User: How does a nanobody grip a site where an exposed strand edge runs beside a helix bearing both charged and greasy side chains? The target is large ribosomal subunit protein bL9 from Candidatus Yanofskybacteria.

Target: MKVILLQNVKGFGRIGDIKNVSDGYARNFLFPKSMAKVATDGSLKESEALQKKREASSTAEHETAEKAVVMLKDVSLQFSKKSSKTGTMFSSLTKEEIAKETSKLAGMLVDPDMLDLGEHGEHIKHTGEHMITVNLAPGISTQVKISIKSE

Starting nanobody: ELQLVESGGGLVQAGGSLTVSCAASGRTSDILFYAWSRQAPGKERELVAGITDGGQLAYADTVKGRFTISRDNAKNTLYLQMNSLKPEDTAMYYCAANLATRGGYGWGNPYWGQGTQVTVSG

A model of the two together, with the target as the first chain:
């Protein structure tokens, strides 16, 4: 059956796309999750409207992300954490904490899942300097230095 | 609305020190992040230093260890102490602030001051 996507579906398509799918996939996965609806004779206009909304949202996101890169580029963001004499922190620095402060600096909402801490995974456990990647939008990323001082 | 007024710019010899100030008035309680940015002739505007409402500091690598950002919340004044000044620090220095907003739009549109010129001779 033909369906129109009502949201982005990872690995499958984007909001406003018209896809031809099995009836089972549509009825058991897409429709119950409000990810798509049946494409009708009027669906071309709806698809075009959803695609226009997608393009406008993507353009605004891109512009906001470009401004944020200017604010984040070549910057060291400092945190203070209680730590041992060897620099092991008693309470780690999480993606949530980093995202919260990075958002204030960037002037846009930075979700924790936009952060790539590299080998640290989900949190940083040691004082010192750590390089992270911030993925602000498709094709727009920057590196930020996280500097953690002992309290 | 929020207003930002810079002062303290001037001419200084290389190796010298200078402090610039930014007085904030209006919606100061909504500020999430204060910043100093600079723009040299023919260059893009760049962040120099910043401080969050929670006290987290941010510095450009080119000024780390030489510049210190601070604020006086009672006076709603942001400071940038600049030490060991170099000719490449010559720029217009702008105060900026990101405000909390409910719609998210204010996060991408900081308020800017008019700037104060810092010129480092040598």

Expert: It must satisfy backbone hydrogen bonds and cover nonpolar surface without stranding charges. Here, binder L57 and Y59 pair with the backbone of target Q78 and S76, while binder D53 forms a salt bridge with K104 on the target helix. All structures and outcomes here come from computation, not experiment. Numbering is sequential along each chain, with no antibody scheme.

User: What does Q56V do in CDR2, where the glutamine lies against target F79 and E101?

Expert: Predicted binding is much stronger, and this candidate becomes the parent. Valine keeps both neighbours, while binder W107 shifts from target M108 to M71 and the L105 backbone. A compact nonpolar side chain probably suits the F79 ring better than an amide does.

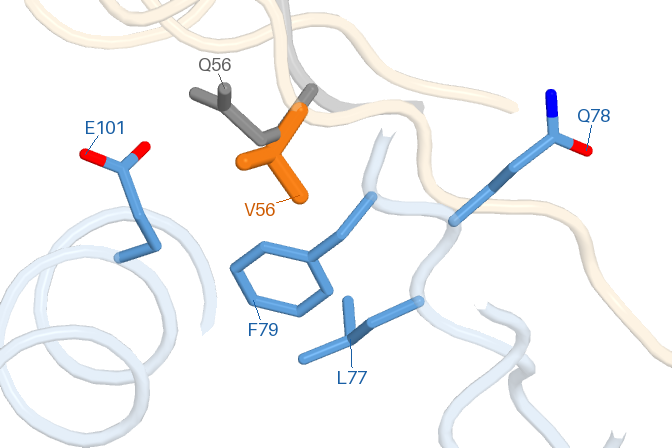
Q56V beside target L77, Q78, F79 and E101, with the old side chain gray, the new orange and target residues blue. Dashes in these pictures mark polar contacts in a single prediction; the text goes by what most predictions agree on, which may be fewer bonds.

User: And L32V in CDR1? The leucine only grazes target K104.

Expert: It is predicted to be neutral, so the parent stays. Valine grazes K104 too, suggesting little depends on leucine's extra length.

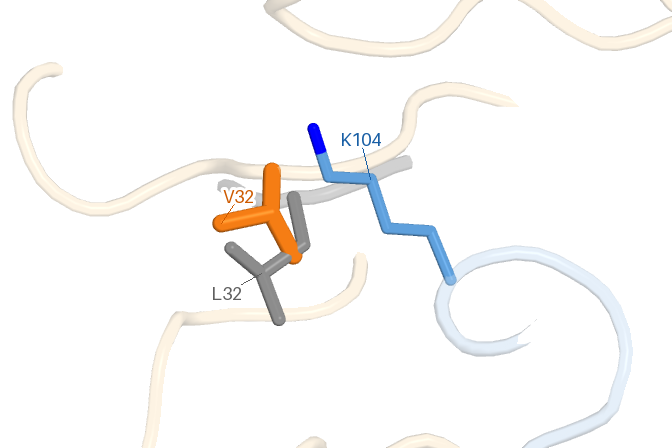
L32V beside target K104.

User: T52 hydrogen-bonds to target E101 and rests on K104, while D53 pairs with K104 close to E101's like charge. What about T52H/D53Y?

Expert: This is a large predicted loss, with no reliable binding pose. Two rings may crowd the helix, and tyrosine cannot make the salt bridge, but neither substitution can be blamed alone.

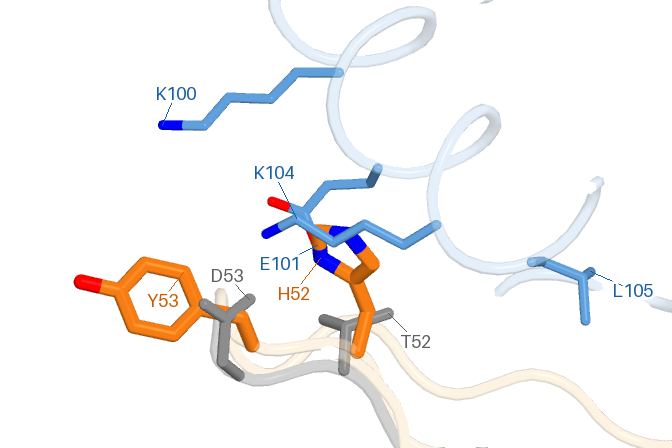
T52H/D53Y laid onto the parent's pose, near target K100, E101, K104 and L105.

User: How does F33D/L57N fare? F33 touches target L105, and L57 lies along Q78.

Expert: The candidate is far less likely to bind, by the model, and cannot be placed with confidence. A charge beside nonpolar L105 is a plausible cause, though L57N may contribute.

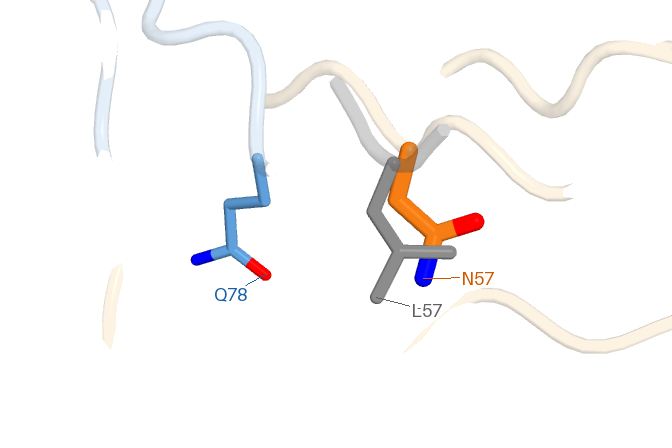
L57N beside target Q78.

User: In CDR3, Y105 covers target S103, K104, G107, M108 and L109. What follows from Y105F?

Expert: Predicted binding is about the same, and the parent stands. Phenylalanine retains only S103, K104 and L109, so the hydroxyl seems dispensable.

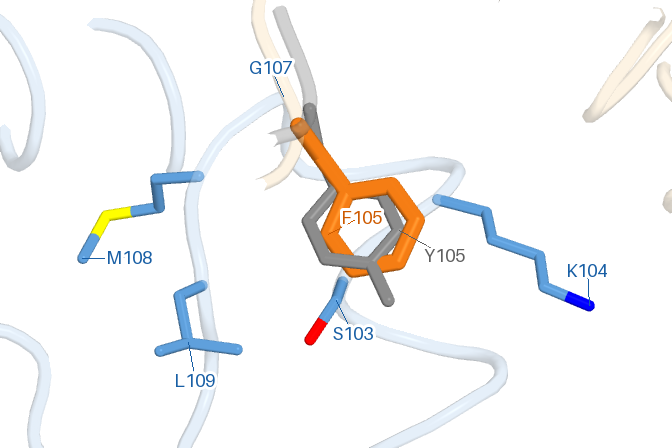
Y105F among target S103, K104, G107, M108 and L109.

User: Suppose that substitution comes with a change to the ring on target L105, as F33Y/Y105F?

Expert: The pair is predicted to be deleterious. Y33 leaves L105 and just brushes target K104, F105 touches only target M108, and binder D61 loses its salt bridge to target K145. Since Y105F alone is neutral, suspicion falls on the added hydroxyl at 33, at least in this combination.

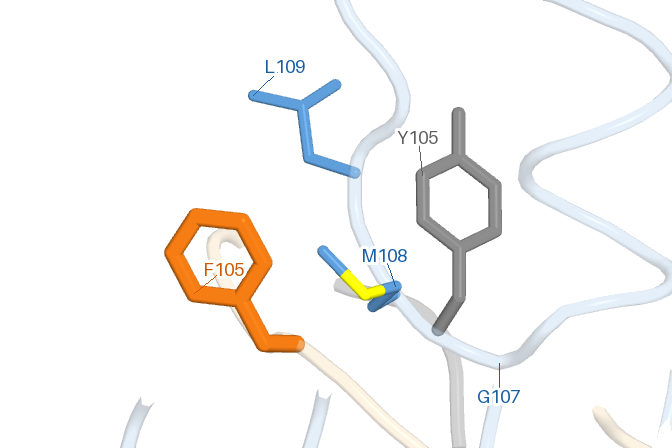
Y105F near target G107, M108 and L109, with the parent laid onto the new pose.

User: What about V56N, replacing the valine against target F79 and E101?

Expert: Predicted binding is much weaker. Asparagine keeps E101 but loses F79. Both amides fare far worse than valine here, which supports a preference for nonpolar contact with that ring.

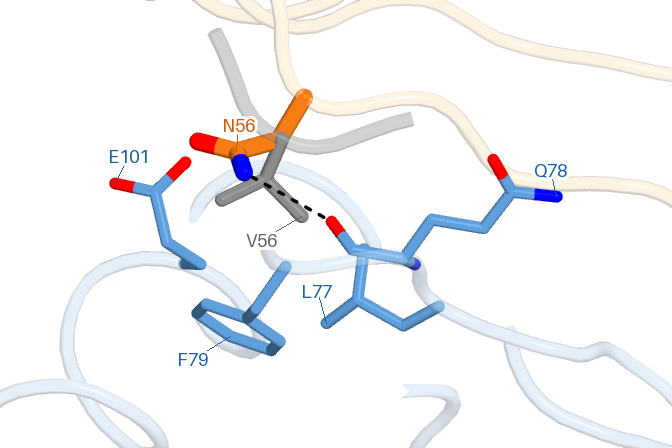
V56N beside target L77, Q78, F79 and E101.

User: D53E/A58H changes the partner of target K104 and the alanine touching target L105. What happens?

Expert: A large loss is predicted, and no dependable pose emerges. Glutamate preserves the charge while histidine adds considerable bulk, so crowding at 58 is plausible, though the effects are not separated.

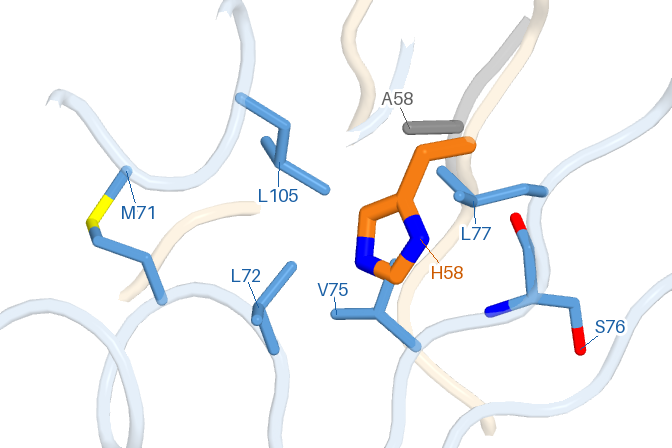
A58H laid onto the parent's pose, among target M71, L72, V75, S76, L77 and L105.

User: And G54N/L57Q? G54 skims target E101 and K104, and L57 meets Q78 through both backbone and side chain.

Expert: Together they are predicted to be neutral and are not kept. N54 hydrogen-bonds to E101, and Q57 adds a hydrogen bond to Q78 while preserving the backbone pairing. Such bonds may merely replace those made with water.

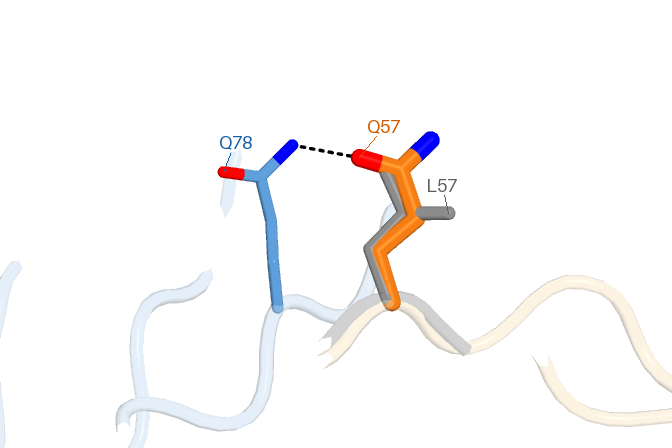
L57Q beside target Q78.

User: What of A58Y/G106S, where A58 rests on target L105 and G106 scarcely reaches target G107?

Expert: By the model, this candidate is much less likely to bind, and its placement is uncertain. Tyrosine may not fit between strand and helix, although serine could also disturb CDR3.

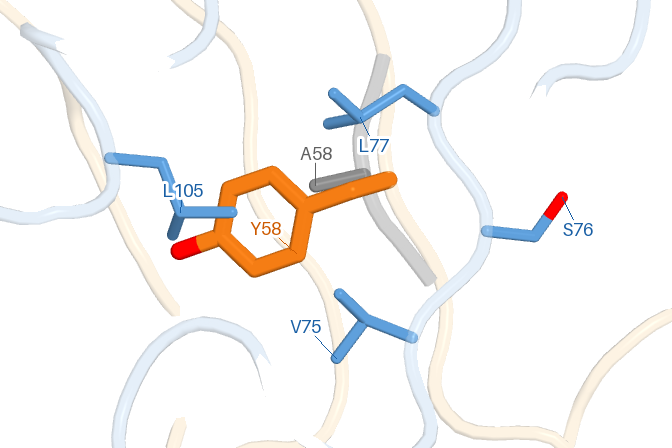
A58Y near target V75, S76, L77 and L105.

User: L57F/Y105V alters the leucine on target Q78 and the tyrosine spread over the helix end and adjoining loop. How does it compare?

Expert: Predicted binding hardly changes, leaving the parent in place. F57 keeps the backbone bond to Q78, while V105 makes no lasting target contact. The tyrosine's broad footprint seems to matter little, unless F57 compensates.

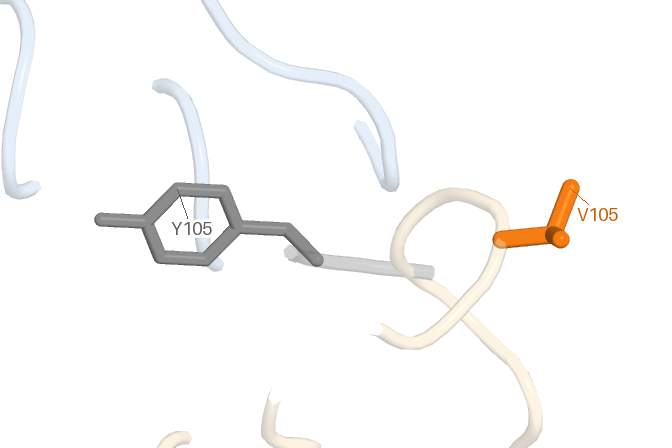
Y105V with the parent laid onto the new pose and no target residue close enough to draw.

User: What about G54S/T101S? G54 lightly touches target E101 and K104, and binder T101 has no consistent partner.

Expert: The prediction is neutral, so neither is carried forward. S54 hydrogen-bonds to target E101, and S101 remains unengaged. Again, an extra polar bond appears to buy little.

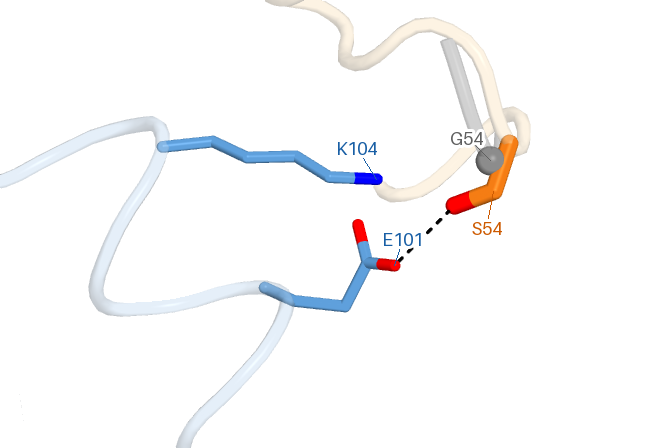
G54S near target E101 and K104.

User: What does A58N do alone, replacing the methyl group against target L105?

Expert: It is predicted to be strongly deleterious, leaving no trustworthy pose. This isolates position 58. A tight, nonpolar space would explain both this result and those of the histidine and tyrosine candidates.

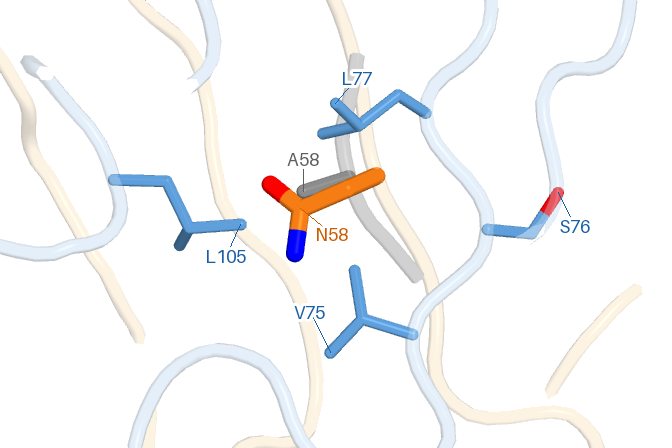
A58N near target V75, S76, L77 and L105.

User: And L32I/W107S? L32 grazes target K104, while W107 lies on target M71 and G107 and hydrogen-bonds to the L105 backbone.

Expert: This is a predicted gain, and the candidate becomes the parent. I32 settles against K104, while S107 only brushes G107. Binder N98 and G106 gain hydrogen bonds to the backbone of target K104 and S103, respectively, though A58 loses contact with target L105, and Y105 with K104. Removing the bulky ring may let CDR3 reseat, but either substitution could be responsible.

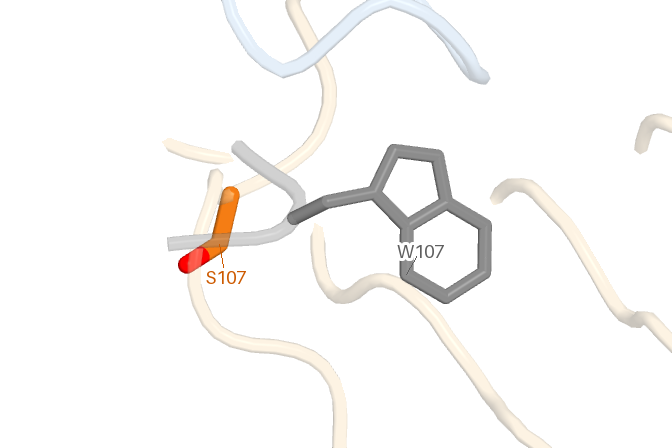
W107S with the previous parent laid onto the new pose and no target residue close enough to draw.

User: On that parent, what does G54H/L57W do? G54 still skims target E101 and K104, and L57 lies along Q78.

Expert: Predicted binding is weaker. H54 hydrogen-bonds to E101, W57 keeps the Q78 contacts, and target S76 trades a hydrogen bond with binder K64 for one with D61. These contacts do not clearly explain the loss.

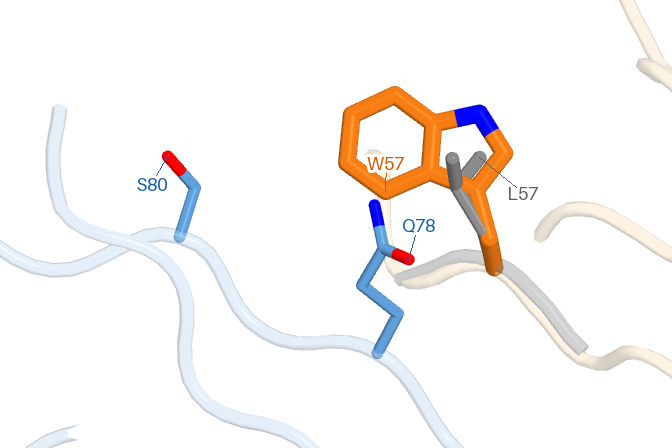
L57W beside target Q78 and S80.

User: Which candidate ranks highest overall?

Expert: The one carrying L32I/Q56V/W107S, with a confidently modelled interface and much stronger predicted binding than the start.

Its sequence: ELQLVESGGGLVQAGGSLTVSCAASGRTSDIIFYAWSRQAPGKERELVAGITDGGVLAYADTVKGRFTISRDNAKNTLYLQMNSLKPEDTAMYYCAANLATRGGYGSGNPYWGQGTQVTVSG

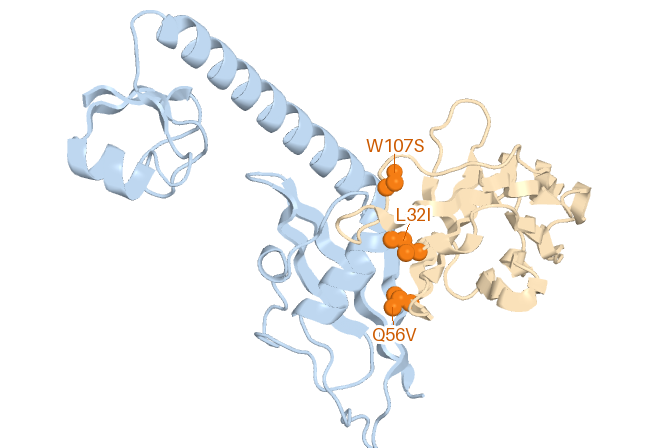
The final complex, with the target pale blue, the binder pale orange and side chains that differ from the start as orange spheres.

User: So what does this target want from a binder?

Expert: The predictions favor backbone pairing from binder 57, 59 and 61 to target Q78, S76 and D74, with some side-chain freedom at 57. The clearest preferences are for a compact nonpolar residue at 56, against target F79, and a small one, alanine, at 58.

Along the helix, they favor keeping F33 on target L105, and T52 and D53 facing target E101 and K104, though that evidence comes from paired substitutions. Isoleucine at 32 with serine at 107 is favored as a pair, while binder 105 appears tolerant.

Extra hydrogen bonds from 54 bring no predicted gain. The predictions argue against amides at 56, larger residues at 58 and, less certainly, polar groups at 33 or rings at 52 and 53.